The binder covers a surface made of a short helical stretch, the loop that follows it, and neighboring strands and loops, with hydrophobic and charged side chains intermixed. This surface belongs to a DUF4258 domain-containing protein from Methanothrix.

Target sequence: MSESPCPFSLQESLFGFKRSPFMPEELIRAMRSLILQGRIAFTDHARIRMFERCIESNAVIDLILKGEIIERYTESTPCPSALILGPIENHACHVVAALCRDRVKIITVYWPDEEEWLDSRKRRCK

Starting nanobody: QVQLQESGGGLVQAGGSLRLSCAASGNISSLLLMGWYRQAPGKEREFVAGIRRNRILTADSVKGRFTISRDNAKNTVYLQMNSLKPEDTAVYYCAAGRQRTPMDYWGQGTQVTVSS

Predicted complex (target, then binder):
Amino acid sequence: MSESPCPFSLQESLFGFKRSPFMPEELIRAMRSLILQGRIAFTDHARIRMFERCIESNAVIDLILKGEIIERYTESTPCPSALILGPIENHACHVVAALCRDRVKIITVYWPDEEEWLDSRKRRCK
Amino acid sequence: QVQLQESGGGLVQAGGSLRLSCAASGNISSLLLMGWYRQAPGKEREFVAGIRRNRILTADSVKGRFTISRDNAKNTVYLQMNSLKPEDTAVYYCAAGRQRTPMDYWGQGTQVTVSS
Repeated sequence: MSESPCPFSLQESLFGFKRSPFMPEELIRAMRSLILQGRIAFTDHARIRMFERCIESNAVIDLILKGEIIERYTESTPCPSALILGPIENHACHVVAALCRDRVKIITVYWPDEEEWLDSRKRRCK
Repeated sequence: QVQLQESGGGLVQAGGSLRLSCAASGNISSLLLMGWYRQAPGKEREFVAGIRRNRILTADSVKGRFTISRDNAKNTVYLQMNSLKPEDTAVYYCAAGRQRTPMDYWGQGTQVTVSS
């Protein structure tokens, strides 16, 4: 078995919790609040990825309402974003969503590749 | 297991039209969607249009100019390309996918060249 999670620095692991002005729980709550107000948009890239994978918009919405953030991208443009893990039709799915002031933008949607992800959660080492 | 054969490419002047065809054969009963991608030299392959059962998606860059359709046999997909521009010059690939997976099968590609 050559599959293992990538090592990460102890400070990044511990301070990922505490480095961001949004803790993961606060970030997902803010996203959910906007989504429940109907303030969600899908990029062209996301729409294409969803079409290719037979994933409907309501499934993505449900995933965000029930899923969990597994990575944060605080320096992404135009807005900070996160990778959210949840099931769609009993299969693990990844959604990248950005938290913008006026809406959540869905950036991409995909099925995590087992060669790149351990248990759909942690990136595998090169 | 599934073979895709494109046809209809060629040289056309800007403003002209072409119709691409993609015939699927083999074990096609599991296919949920078919579509067209294109790749210009030095660029990444990009989605053009796709069709699955009752849904069509067309890339914004060609919306209103290109139309995807399927015949009654559901084994052949067409791409009607109108108002062609030099930036539409590319190799056009037919692709097909099964449930939940991205496109699993790819044709050999057909060249479309739009001269100014």

Every structure and binding outcome here comes from a prediction model, and none is measured. Numbering runs sequentially along each chain, without an antibody scheme.

## Candidate 1: CDR1 and CDR3

The variant with Leu33Tyr, Gln99Arg, Pro102Ser and Asp104Tyr, modelled with the target, is seemingly a stronger binder than the start. In CDR1, Tyr33 keeps leucine's contact with target Glu52 and also reaches target Phe51. In CDR3, Arg99 forms a salt bridge with target Glu89, where glutamine had no lasting partner. Ser102 hydrogen-bonds to target Arg53, which proline only brushed, and to the backbone of target Trp111, while binder Arg100 loses its own bond to Trp111. Tyr104 replaces an idle aspartate and hydrogen-bonds to target Glu52.

Credit cannot be divided among the mutations, and all four carry forward as the current lead.

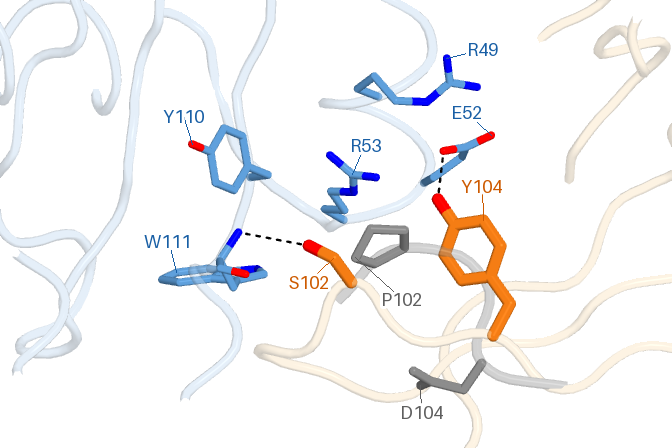
Pro102Ser and Asp104Tyr near target Glu52, Arg53 and Trp111, with the old binder laid onto the new pose (old side chains gray, new ones orange, target residues blue). Only one of the repeated predictions is pictured each time, with dashes for its possible hydrogen bonds; a bond that most other predictions lack is treated as absent in the text.

## Candidate 2: positions 100 and 102

Should the binder carry Arg100Ser and Ser102Gly, its predicted affinity falls. Arg100 pairs with target Glu89 and lies against target His91 and Trp111, whereas serine only grazes His91. Gly102 gives up the hydrogen bonds to target Arg53 and Trp111. Either truncation could account for the loss, and neither is kept.

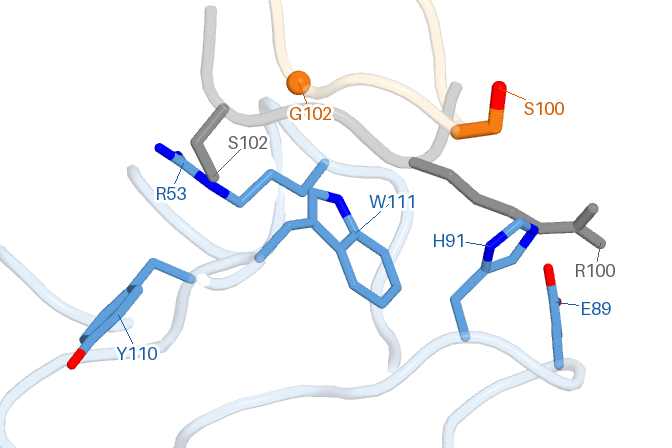
Arg100Ser and Ser102Gly beside target Arg53, Glu89, His91 and Trp111.

## Candidate 3: all three CDRs

Leu32Asp, Arg52Lys, Leu57Ile and Ser102Ile together have a strongly unfavorable predicted effect. The model cannot place this binder reliably, so only the original contacts can be read. Binder Leu32 touches target Cys54, and binder Arg52 engages target Phe51, Cys54 and Glu56. Binder Leu57 covers target Ile48 and Phe51, while Ser102 supplies a hydroxyl that isoleucine lacks. No single mutation can be blamed, and the set is discarded.

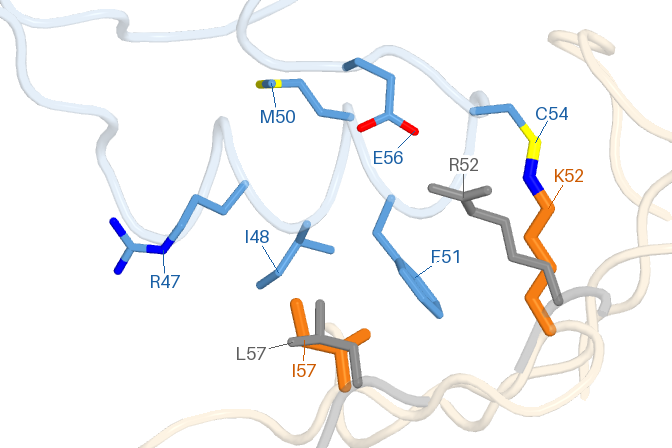
Arg52Lys and Leu57Ile near target Ile48, Phe51, Cys54 and Glu56.

## Candidate 4: position 50

The Gly50Met variant is one to drop, as it is predicted to bind less well. This CDR2 methionine presses against target Phe51, which glycine hardly reaches, but the surroundings shift. Binder Tyr33 loses Phe51, binder Tyr37 loses its hydrogen bond to target Glu52, and Arg100 loses its salt bridge. Binder Leu57 and Ser102 gain contacts, though binder Lys63 now approaches the like-charged target Arg47. There is probably too little room for the added bulk.

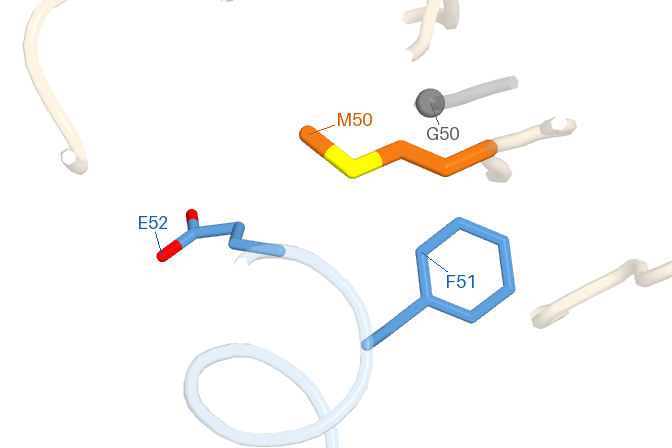
Gly50Met beside target Phe51 and Glu52.

## Candidate 5: substitutions across the loops

With Leu32Met, Ile51Met, Ser102Gln and Met103Tyr, the modelled association is weaker than in the current lead. The methionines at binder positions 32 and 51 leave the contacts much as they were. Gln102 keeps the backbone bond to target Trp111 but loses the hydrogen bond to target Arg53, while Tyr103 gains one to target Asp113. The lost bond may matter, but this mixed exchange does not settle the cause. The lead stands.

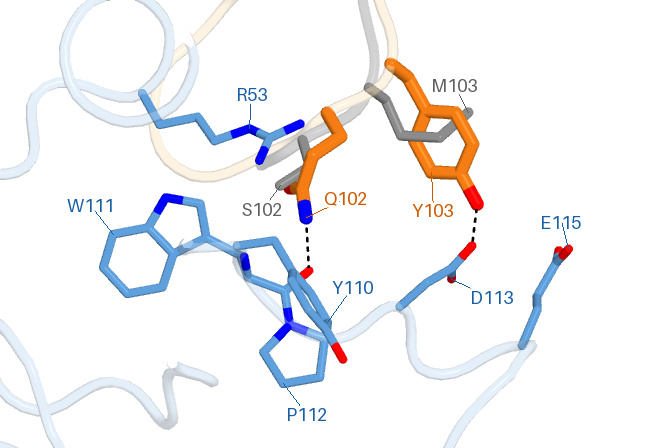
Ser102Gln and Met103Tyr near target Arg53, Trp111 and Asp113.

## Candidate 6: position 100

The Arg100Phe variant appears to bind more tightly in the model. Phenylalanine surrenders the salt bridge to target Glu89, yet rests against that residue as well as target His91 and Trp111. A flat, rigid ring likely suits these aromatic neighbors better than a flexible charged chain. This becomes the current lead.

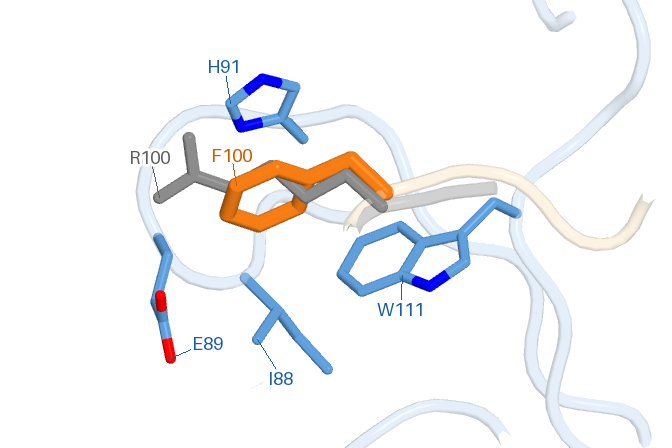
Arg100Phe among target Ile88, Glu89, His91 and Trp111.

## Candidate 7: position 55

If the binder carries Arg55Thr, its computed affinity holds about steady. The CDR2 arginine lies against target Phe51, and the shorter threonine scarcely reaches it. That contact seems to contribute little, and the lead retains arginine.

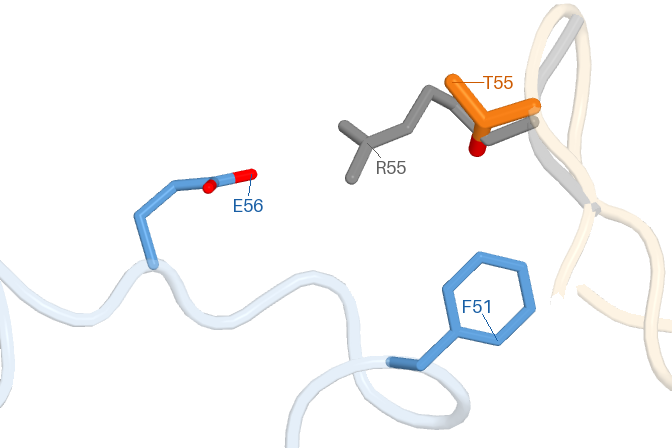
Arg55Thr near target Phe51 and Glu56.

## Candidate 8: positions 56 and 101

Ile56Thr with Thr101Ser has essentially no effect on predicted binding. Binder residue 56 only skims target Phe51 in either form. Ser101 brushes target Trp111, as threonine does, and also target Arg53. Binder Tyr104 loses a hydrogen bond to Arg53 at no evident cost. Both positions look peripheral, and the lead is unchanged.

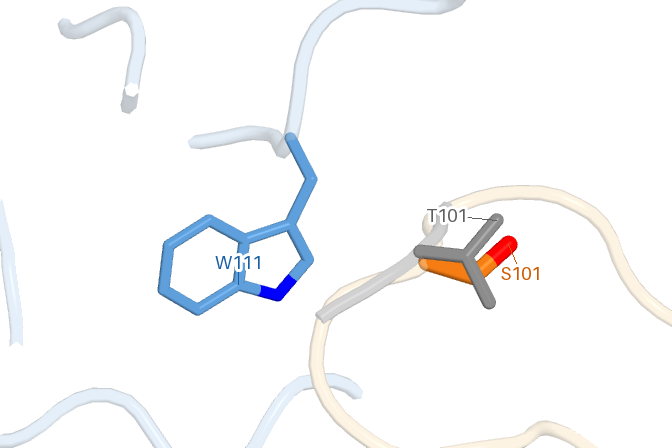
Thr101Ser beside target Trp111.

## Candidate 9: positions 101 and 103

The variant with Thr101Ser and Met103Arg is a keeper, predicted to bind the target better. Met103 hardly meets target Asp113, but Arg103 forms salt bridges with both Asp113 and Glu115, a natural match for this acidic loop. Ser101 again makes only glancing contact. Elsewhere, binder Tyr104 gains a hydrogen bond to target Arg49, and binder Leu32 eases away from target Cys54.

Arginine is the likelier source of the gain, since Thr101Ser was part of a neutral pair in candidate 8, though neither is tested alone. Both enter the current lead.

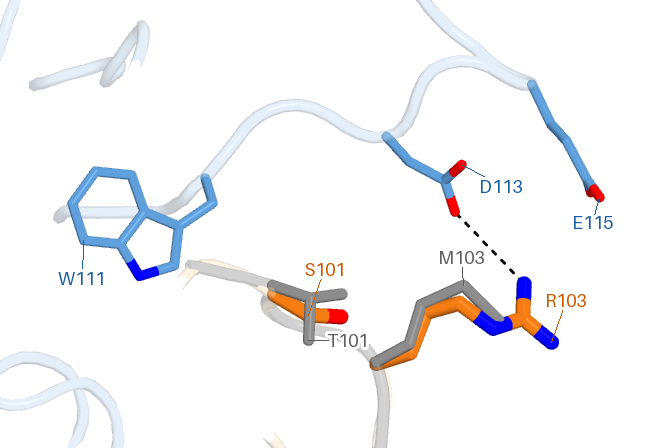
Met103Arg and Thr101Ser near target Trp111, Asp113 and Glu115.

## Candidate 10: position 100 again

In the Phe100Pro variant, predicted binding is far weaker than in the current lead. Proline still meets target His91 and Trp111 but no longer reaches Glu89. Binder Tyr104 loses its hydrogen bonds to target Arg49 and Arg53, and new packing by binder Leu32, Tyr37 and Arg99 does not compensate. Besides removing the aromatic ring, proline restricts the backbone and may reshape CDR3. Phe100 stays.

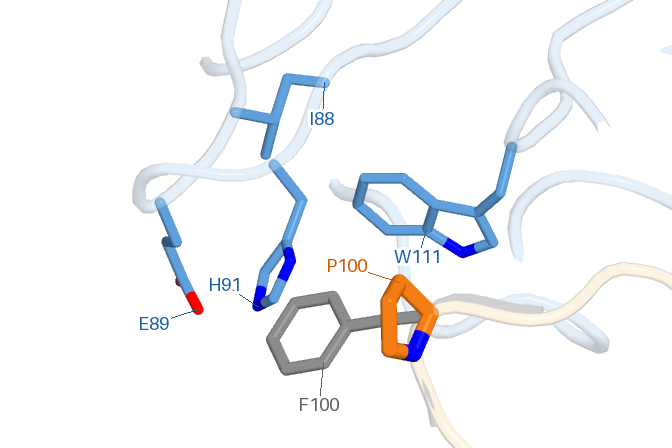
Phe100Pro among target Ile88, Glu89, His91 and Trp111.

## Candidate 11: polar and nonpolar exchanges

Modelled with the target, the variant with Leu32Asp, Arg52Tyr, Arg99Val and Phe100Leu looks like a weaker binder. Asp32 loses leucine's faint contacts. Binder Tyr52 still covers target Phe51 and Cys54 but lacks arginine's hydrogen bond to the Phe51 backbone. Val99 and Leu100 both let go of target Glu89, and binder Tyr104 loses its bond to target Arg49. Any of these losses could contribute, and the set is dropped.

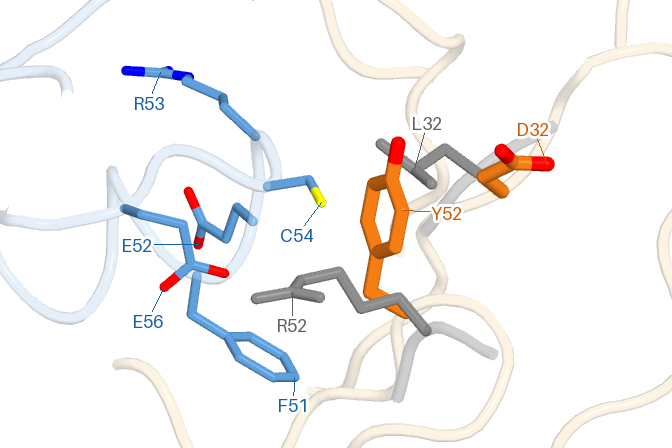
Arg52Tyr and Leu32Asp near target Phe51, Glu52, Arg53 and Cys54.

## Candidate 12: a hydroxyl at 100

With Phe100Tyr, expected affinity stays about level. Tyrosine keeps the ring contacts with target Glu89, His91 and Trp111 and adds a hydrogen bond to Glu89. That bond may only repay the cost of stripping water from the polar groups. The lead keeps phenylalanine.

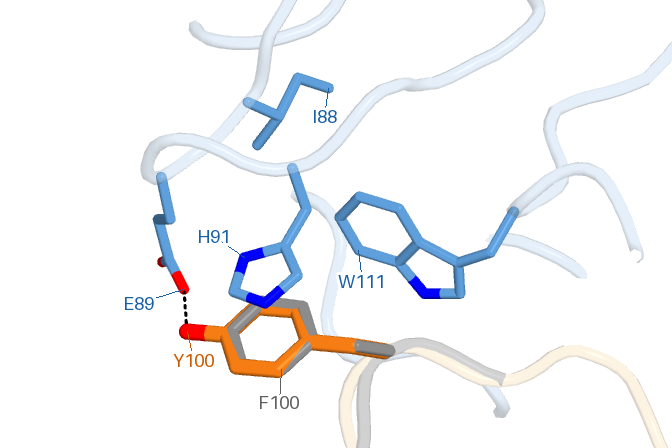
Phe100Tyr beside target Glu89, His91 and Trp111.

## Candidate 13: positions 53 and 100

The computed effect of Arg53Gly with Phe100Tyr is roughly neutral. Binder residue 53, in CDR2, has no stable target contact before or after, and Tyr100 behaves as in candidate 12. Binder Arg55 loses a salt bridge to target Glu56, which suggests that this pairing is dispensable. Neither mutation is adopted.

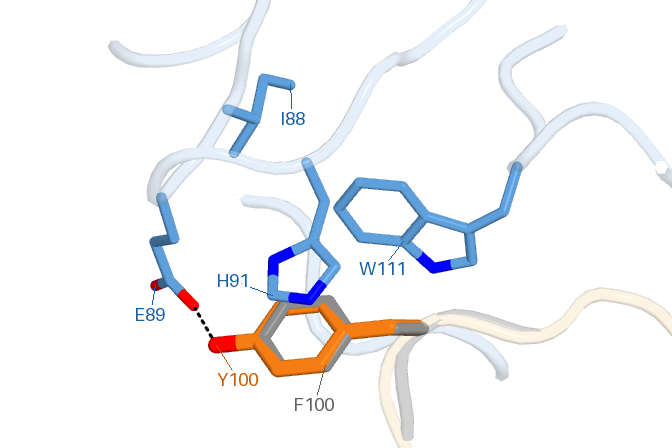
Phe100Tyr with target Ile88, Glu89, His91 and Trp111 around it.

## Candidate 14: position 33

The Tyr33Arg variant is set aside, with weaker predicted binding. Arginine stays against target Glu52 and hydrogen-bonds to its backbone, but leaves target Phe51 and brings positive charge close to target Arg53. Binder Tyr37 gains a bond to target Arg49, while binder Arg55, Ser102 and Arg103 each lose contacts. Lost aromatic packing and charge repulsion are both plausible causes.

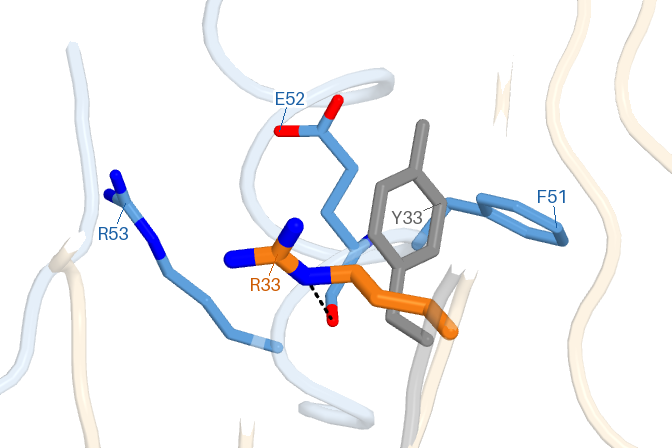
Tyr33Arg beside target Phe51, Glu52 and Arg53.

## Candidate 15: CDR2 and CDR3

With Gly50Asp, Leu57Lys, Phe100Arg and Ser101Ala, modelled binding is far weaker than in the current lead. No dependable pose emerges, so any explanation is tentative. Binder Asp50 and Lys57 would put charges beside the hydrophobic target Ile48 and Phe51. Arg100 undoes the gain of candidate 6, and Ala101 alters a marginal contact. None carries forward.

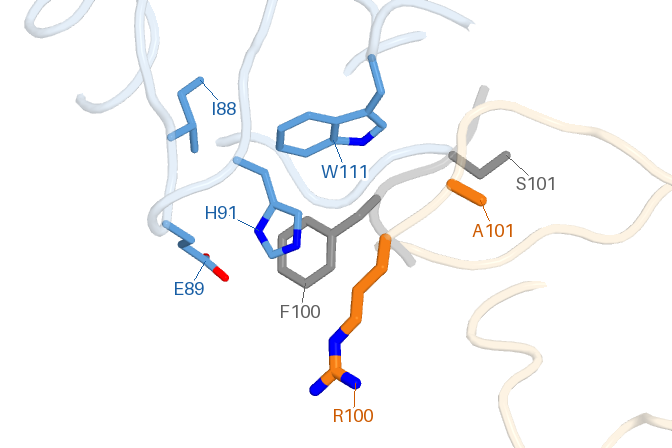
Phe100Arg and Ser101Ala near target Glu89, His91 and Trp111, with the variant laid onto the earlier design's pose.

## What the predictions favor

The best design is candidate 9, which has a confidently modelled interface and is predicted to bind far better than the start. It carries Leu33Tyr, Gln99Arg, Arg100Phe, Thr101Ser, Pro102Ser, Met103Arg and Asp104Tyr.

Final sequence: QVQLQESGGGLVQAGGSLRLSCAASGNISSLLYMGWYRQAPGKEREFVAGIRRNRILTADSVKGRFTISRDNAKNTVYLQMNSLKPEDTAVYYCAAGRRFSSRYYWGQGTQVTVSS

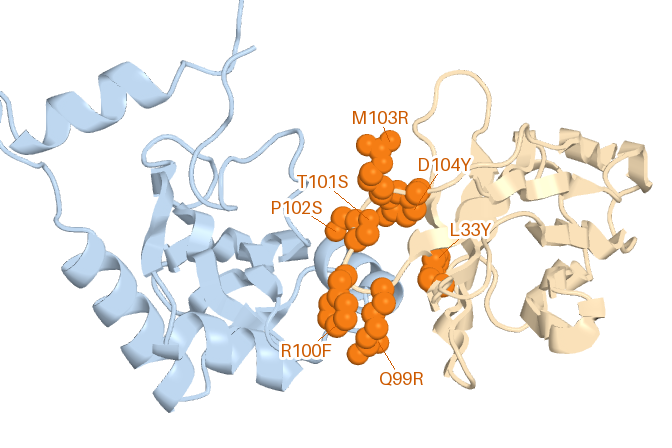
The final complex, with the target pale blue, the binder pale orange and side chains that differ from the start as orange spheres.

On the target's helix, the predictions favor nonpolar cover for Ile48 and Phe51, supplied by binder Tyr33, Phe47 and Leu57. Binder Arg52 adds a bond to the Phe51 backbone. The helix's charged residues take hydrogen bonds from hydroxyl-bearing side chains: binder Tyr37 to target Glu52, Ser102 to target Arg53, and Tyr104 to both and to target Arg49.

The clearest preference in CDR3 is for phenylalanine or tyrosine at 100, against target His91 and Trp111. Arginines at 99 and 103 complement target Glu89 and the Asp113/Glu115 loop, although their support comes from combined mutations. Binder positions 53, 55, 56 and 101 appear tolerant of the substitutions tried.

The predictions argue against proline at binder position 100, arginine at 33 and bulk at 50. Replacing Ser102 or placing new charges beside the hydrophobic patch also looks risky, though those changes are seen only alongside others.